The target is the type IV pilus assembly protein PilZ from Archangiaceae.

Target sequence: MTGPERRRHRRFRVRLSVQFLRGEVEVAGEIFNISCSGCLLVTPVALKPGEQVAVHLPSLGSQLMSFRVVRVRPVGPWFAVATAFEPNLPSEAALEELATREPASDDEPEHLF

Starting nanobody, numbered sequentially along its chain: EVKLVESGGGLVQPGGSLRLSCAASGFSYSNYFMGWYRQTPGKQRDLVADIASPENISYGDSVKGRFTISRDNTKNTVYLQMNSLKPEDTAVYYCAALDLDEDPTFYWGQGTQVTVSS

Modelled complex:
């Protein structure tokens, strides 16, 4: 599979508050969409494409997750950030469990359709 | 159309209190990232408080302990309780909201004036 279709990995809507280190500074973020290949988040700090940050996601088994910043878009005083996981990709089963515990909204789960 | 409607601003004496409200409508999803910023003439808007979830609340350093942000998700409304007001709190207060869609979109309100003066 090449190009845009790789971005069609099953995505789970979540609201997961995270803290990650950028150098010595702790930075807050909110993950609102996650797949086995990466996540979308918002943060008040201007990250740079190519930058790598590390986050503990206890809901994914206490592993230290490494995020590579792919794109950054200003949204008012915040930034919308697309990331890719490297090198430790989470399993889809782990993401399904996470989405059950950390649902984003009243939306019906996609697997019911 | 997304709208942010602010209310509660006005003139108050030092040491007084005000409660700001911001009602949001027209969002595609529940917006979990709302907040308040303030601006004085010639300066950038400074963070006052924001709330992404009950567990993810941030305050500007100068308002910690005096201001409290809260949210009523059933009304899609965010509140700012401002206590122990000081002349330095005089500013235009802007409600801000981030619609966390697949293509996140940010919105500002029109602003409400808060004046703290004798």
């Amino acid at each position: 599979m090449t190009g845009p279709e790789r971005r069609r990995h099953r995505r789970f809507r979540v609201r997961l508050s995270v803290q990650f280190l950028r150098g010595e500074v702790e930075v807050a973020g909110e993950i609102f969409n996650i797949s086995c290949s990466g996540c979308l988040l918002v943060t008040p700090v201007a990250l740079k494409p190519g930058e790598q940050v590390a986050v503990h996601l206890p809901s994914l088994g206490s592993q230290l997750m490494s995020f590579r910043v792919v794109r950054v878009r200003p949204v008012g005083p915040w930034f919308a950030v697309a990331t890719a996981f490297e090198p430790n990709l989470p399993s889809e089963a782990a993401l399904e469990e996470l989405a059950t515990r950390e649902p984003a909204s009243d939306d019906e789960p996609e697997h019911l359709f | 159309e997304v709208k942010l409607v602010e209310s509660g601003g006005g003139l108050v004496q030092p040491g007084g209190s005000l409660r700001l409200s911001c009602a949001a409508s027209g969002f595609s999803y529940s917006n979990y990232f709302m907040g308040w910023y303030r601006q004085t003439p010639g300066k950038q808007r400074d963070l006052v408080a924001d709330i992404a979830s009950p567990e993810n609340i941030s305050y500007g350093d100068s308002v910690k302990g005096r201001f409290t942000i809260s949210r009523d998700n059933t009304k899609n409304t965010v509140y700012l309780q401002m206590n122990s007001l000081k002349p330095e709190d005089t500013a235009v207060y802007y409600c801000a909201a981030l619609d966390l869609d697949e293509d996140p979109t940010f919105y500002w309100g029109q602003g409400t004036q808060v004046t703290v003066s004798s």

All structures and effects described here are computed rather than measured, and real binding may differ.

Assuming the binder acquires S53D/N56L, the complex is predicted to be less stable than with the starting design, which remains the incumbent, the best design so far. In CDR2, S53 grazes target S17, while N56 lightly touches target S17, G29 and E30. The candidate cannot be placed confidently on the target. An aspartate near target E30 may be repelled, but its effect cannot be separated from the leucine's.

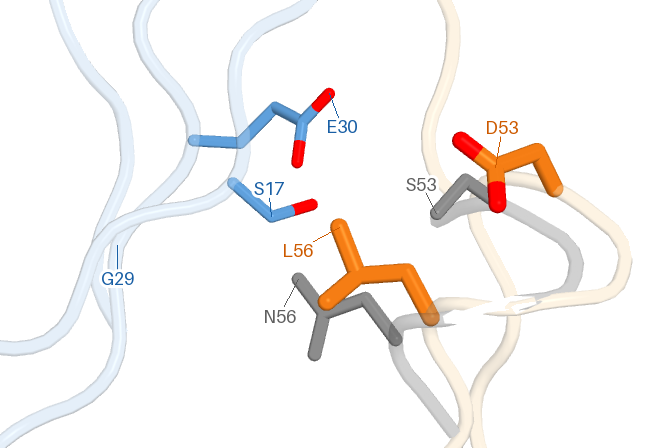
S53D/N56L overlaid on the earlier pose by target S17, G29 and E30, with old side chains gray, new ones orange and target residues blue. Only one of the repeated predictions is pictured each time, with dashes for its possible hydrogen bonds; the text counts only contacts that most of the models share.

The expected effect of N56H/L100F/P104Y on binding is unfavorable. In the incumbent's CDR3, L100 rests on target R15, F32 and V42, and P104 lies against target F32 and A80, with a backbone hydrogen bond to target R73. No reliable pose emerges for the candidate. Aromatic rings may crowd the area around target F32, though the CDR2 histidine could also contribute.

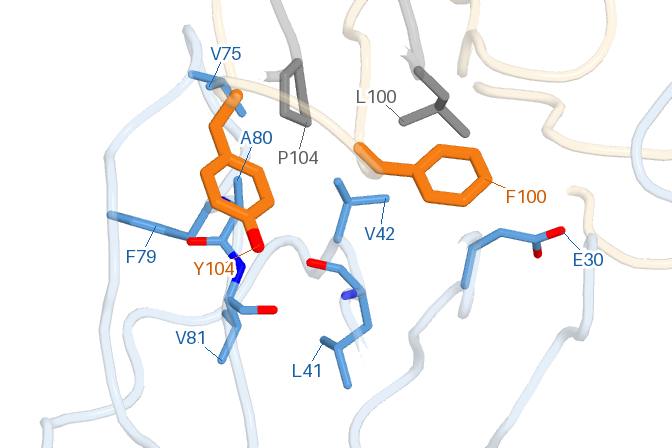
L100F/P104Y overlaid on the earlier pose near target V42, V75 and A80.

S53D/P104A/F106M, applied to this binder, yields a looser predicted binder. Besides altering S53 and P104 again, it removes the CDR3 ring that covers target V75, G76, P77 and W78. A flexible methionine may cover that turn less well than a flat phenylalanine, but the candidate's placement is uncertain and no single replacement can be blamed.

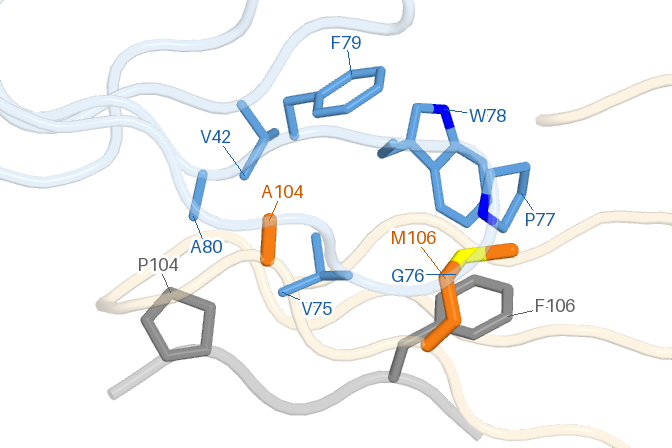
P104A/F106M overlaid on the earlier pose beside target V75, P77, W78 and A80.

With Y29F in place, predicted binding falls. Binder Y29, in CDR1, leans on target R13, and the candidate has no dependable pose. Only the hydroxyl is removed, which suggests that the ring's polar tip matters, although the contacts show no hydrogen bond to explain it.

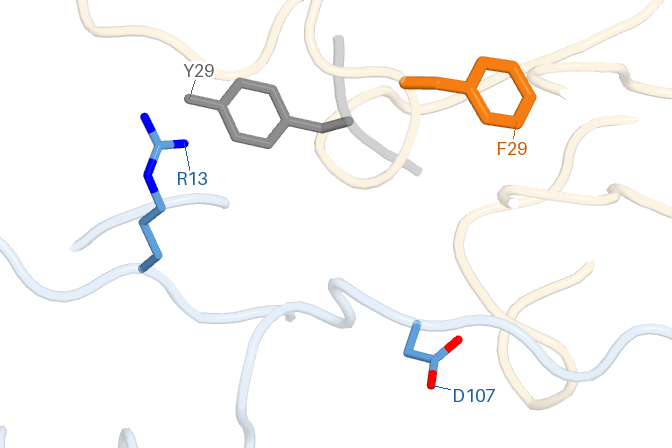
Y29F with target R13 and D107.

Following F33W/F106L, modelled binding is reduced. F33 in CDR1 sits against target V42 and W78, next to the turn covered by binder F106. Neither new side chain can be located with confidence. Tryptophan may be too bulky at position 33, leucine may cover too little at 106, or both.

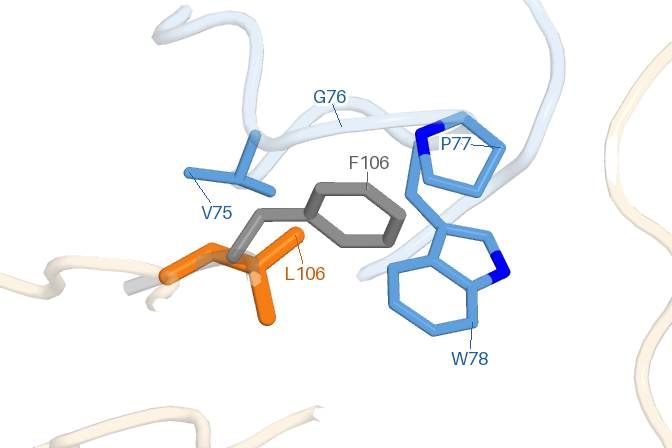
F106L with target V75, G76, P77 and W78.

Assuming the binder acquires A52L, the complex is expected to be more stable, and this candidate becomes the incumbent. In CDR2, A52 only brushes target E30, whereas L52 makes a backbone hydrogen bond to target R15. The binder shifts, and its D101 gains a salt bridge with target R13. Since a leucine side chain cannot hydrogen bond, its bulk probably helps by settling the binder where polar groups can pair.

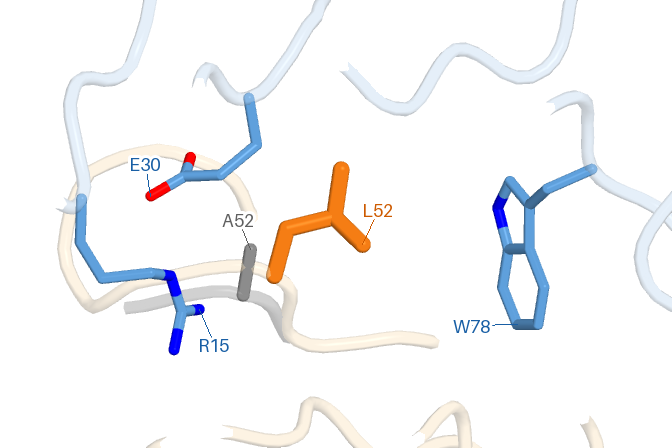
A52L with target R15, E30 and W78.

The predicted effect of F33V/P104I on binding is favorable, and both replacements are carried forward. Binder V33 keeps the contact with target W78 but gives up target V42. I104 preserves the proline's packing against target F32 and A80 and its backbone hydrogen bond to target R73.

The gains appear in CDR2, where hydrogen bonds now join D50 to target W78, S53 to target E30, and N56 to the backbone of target G29. A smaller residue at 33 or a less constrained CDR3 may let this loop seat more closely, but neither replacement is tested alone.

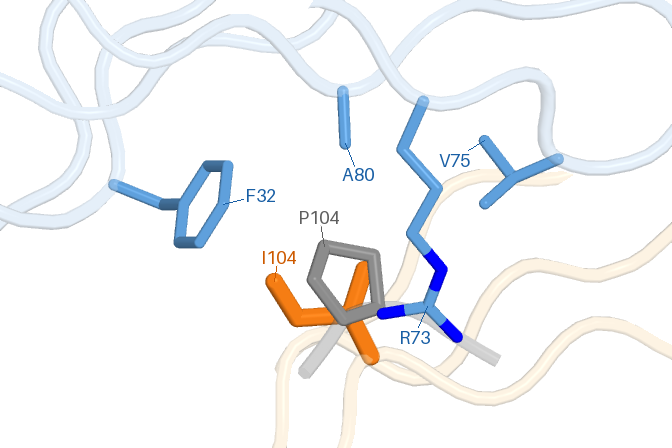
P104I with target F32, R73, V75 and A80.

S53T, applied to this new incumbent, yields a much looser binder in the prediction. Binder S53 now hydrogen bonds to target S17 and E30. Threonine retains the hydroxyl, yet the candidate finds no convincing pose. Its extra methyl group may not fit, or may turn the hydroxyl away from its partners.

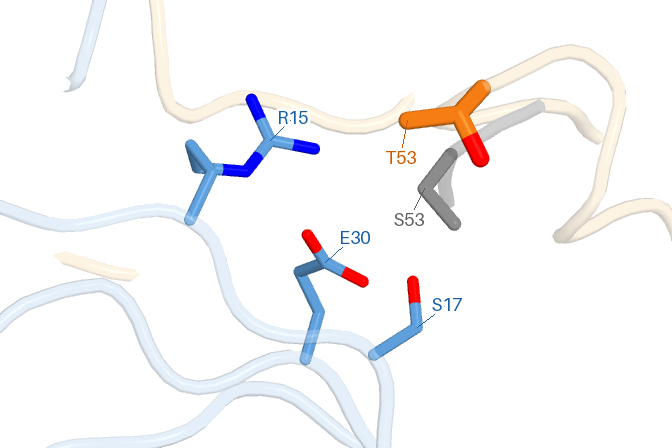
S53T overlaid on the earlier pose by target R15, S17 and E30.

With Y29F in place on the current incumbent, computed binding falls sharply. Binder Y29 now rests against D106 in the target's acidic tail, and phenylalanine again leaves the pose unresolved. Losses in both backgrounds suggest a role for the hydroxyl, though its partner, if any, is unclear.

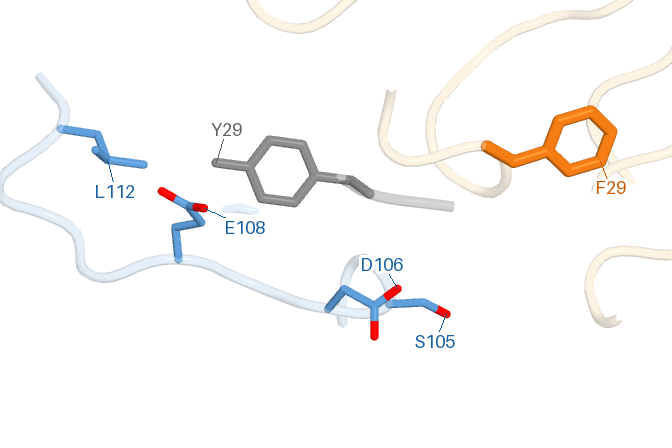
Y29F overlaid on the earlier pose near target S105, D106, E108 and L112.

Following A97V, predicted binding is enhanced, and the replacement joins the incumbent. This residue at the base of CDR3 only skims target W78, both before and after, so the contacts do not explain the gain. Valine favors an extended backbone and might steady the start of the loop.

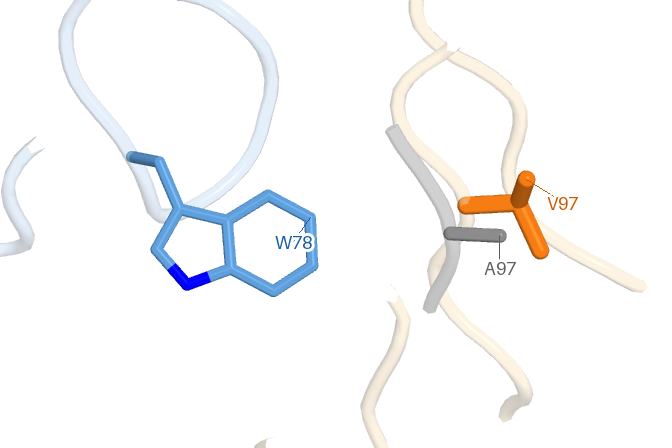
A97V with target W78.

Assuming the binder acquires N31W/E55Y/F106H, the modelled complex will be far less stable. In the incumbent, N31 of CDR1 hydrogen bonds to target R15, E55 of CDR2 grazes target S17, and F106 spans target V75 through W78. The candidate's position is undetermined. Losing the asparagine's bond and putting a polar histidine on a largely nonpolar patch are both plausible costs.

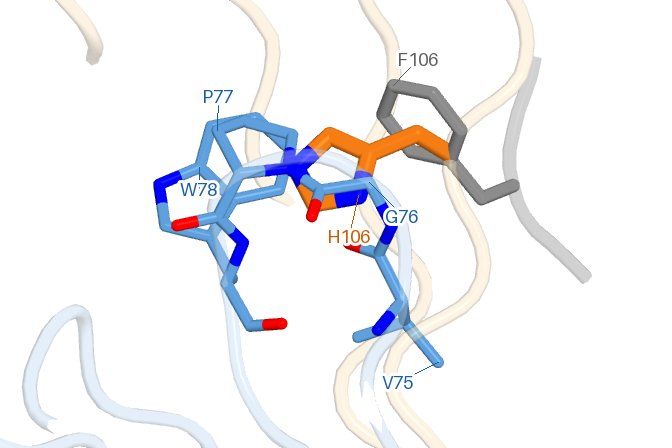
F106H overlaid on the earlier pose at target V75, G76, P77 and W78.

For S53T/P54D, the computed effect on binding is strongly unfavorable. Binder P54 has no lasting target contact, but may shape CDR2 so that S53 reaches target S17 and E30. The candidate lacks a trustworthy pose. S53T already brought a large loss alone, so this shows only that P54D does not rescue it.

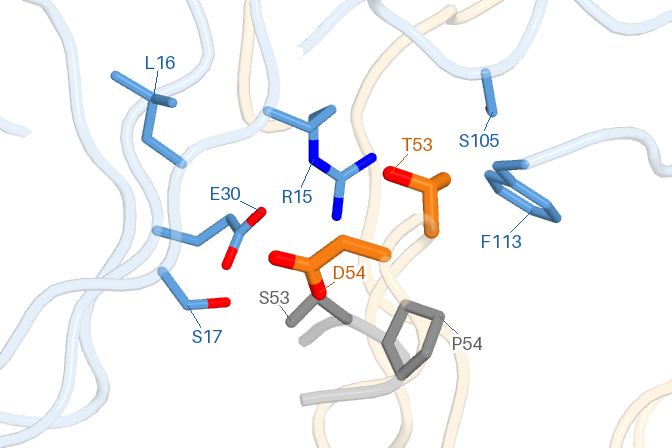
S53T/P54D overlaid on the earlier pose near target R15, S17 and E30.

N31I/V33G/L100G, applied to the incumbent, is predicted to yield a far looser binder. It removes the side chains that hydrogen bond to target R15 (N31), lie against target W78 (V33) and cover target R15 and F32 (L100). No clear binding arrangement remains. The glycines probably leave gaps and loosen their loops, and isoleucine has no polar side-chain group to offer an arginine.

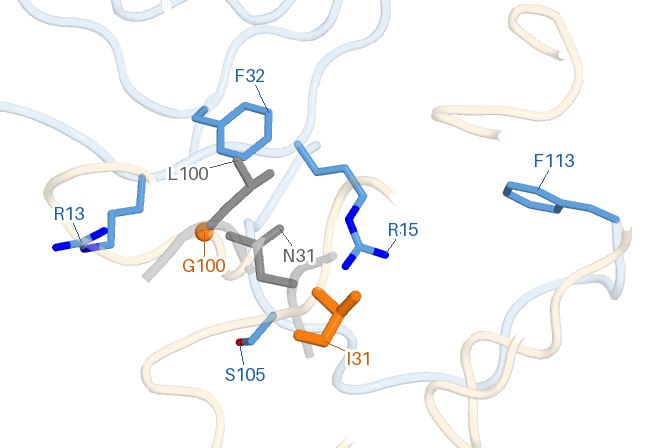
N31I/L100G with target R13, R15 and F32.

With S30F/A96V/I104R in place, expected binding falls steeply. In the incumbent, S30 of CDR1 makes a backbone hydrogen bond to target S105. In CDR3, A96 abuts target W78, while I104 meets target F32 and keeps the backbone bond to target R73. The candidate cannot be reliably positioned. Arginine seems ill suited to a nonpolar spot near another arginine, and the added bulk at 30 or 96 may also interfere.

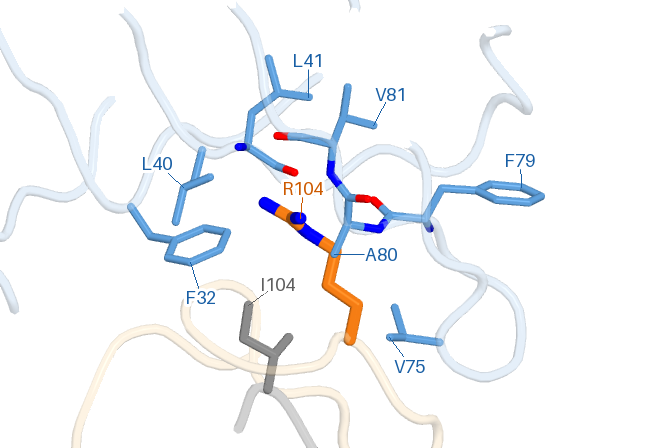
I104R overlaid on the earlier pose among target F32, V75 and A80.

Following N31D, predicted binding is greatly reduced. Binder N31 hydrogen bonds to target R15, so aspartate might seem a natural way to form a salt bridge, but the candidate has no well-defined pose. The contacts offer no explanation. One possibility is that the added charge sits poorly alongside the binder's already acidic CDR3.

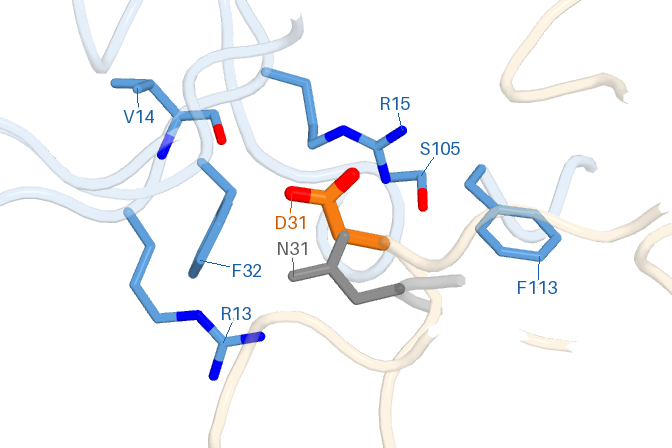
N31D overlaid on the earlier pose by target R13, R15 and F32.

Assuming the binder acquires G35R/E55I/D103G, the complex is predicted to be much less stable. Binder G35, at the end of CDR1, lightly touches target W78, E55 brushes target S17, and D103 in CDR3 has a backbone hydrogen bond to target R73. Where the candidate would sit is unclear. Arginine may find no room beside target W78, and glycine may make CDR3 too mobile.

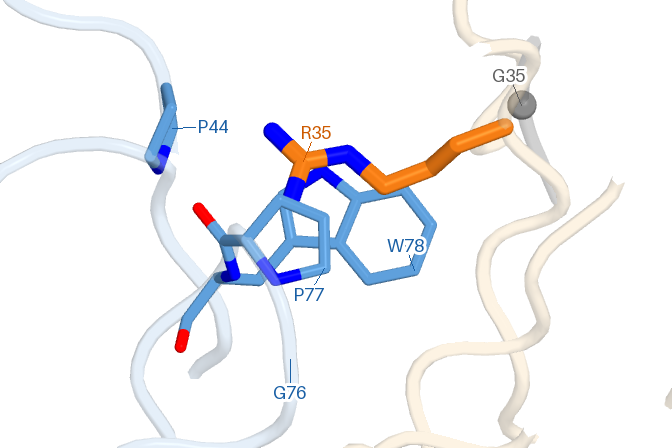
G35R overlaid on the earlier pose near target P44, G76, P77 and W78.

The modelled effect of S28T/N31D/D101G on binding is favorable, making this candidate the incumbent. Binder D31 forms salt bridges with target R13 and R15, where N31 had a hydrogen bond to the latter. Position 28 in CDR1 makes no persistent contact as either residue. Binder D101 no longer has a steady partner by this stage, and G101 just reaches target R13. Binder D103 loses its backbone bond to target R73.

Since N31D alone is strongly unfavorable in the prediction, one or both of the accompanying replacements must matter. Removing D101 may relieve repulsion or free the loop so that D31 can engage the arginines, but a contribution from S28T cannot be excluded.

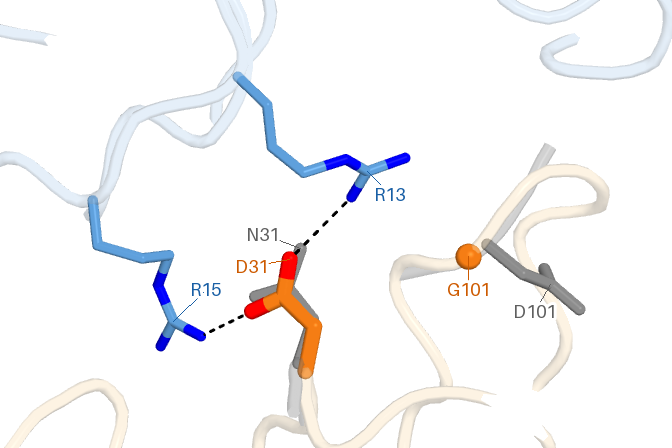
N31D/D101G with target R13 and R15, the earlier binder overlaid on the candidate's pose.

This candidate is the best design overall and carries S28T/N31D/F33V/A52L/A97V/D101G/P104I. It is predicted to bind far better than the starting nanobody, with moderate confidence in the modelled interface.

Final sequence: EVKLVESGGGLVQPGGSLRLSCAASGFTYSDYVMGWYRQTPGKQRDLVADILSPENISYGDSVKGRFTISRDNTKNTVYLQMNSLKPEDTAVYYCAVLDLGEDITFYWGQGTQVTVSS

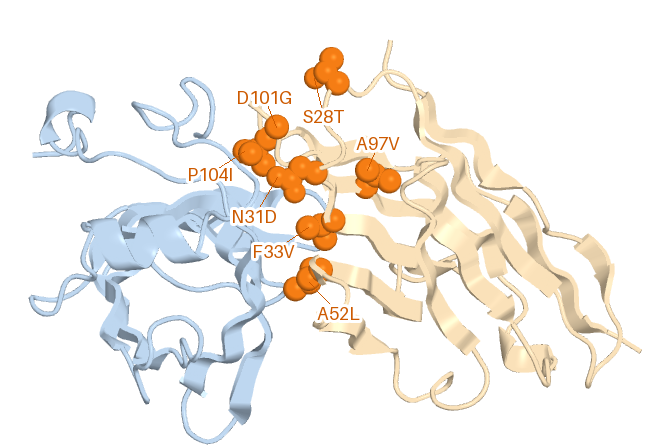
The final complex, with the target pale blue, the binder pale orange and side chains that differ from the start as orange spheres.

The predictions favor a binder that surrounds target W78 and its neighbors with nonpolar side chains of the right size. Binder V33, L52, A96, L98 and F106 all meet that tryptophan, and D50 hydrogen bonds to it. The aromatic F106 and framework Y37 and W108 cover target P77. Aliphatic L100 and I104 lie on target F32 and make backbone hydrogen bonds to target R13 and R73, respectively. Leucine at 52 and valine at 97 are each favored as single replacements.

Around this core, the preferences are polar: serine at 53 for target S17 and E30, asparagine at 56 for the backbone of target G29, and tyrosine over phenylalanine at 29. Aspartate at 31 pairs with target R13 and R15, but is favored only in the company of S28T/D101G. The clearest things to avoid are S53T, Y29F and N31D alone. More tentatively, because they appear only in combinations, the predictions also disfavor replacing F106, putting glycine or a larger aromatic at 33 or 100, and placing arginine at 35 or 104.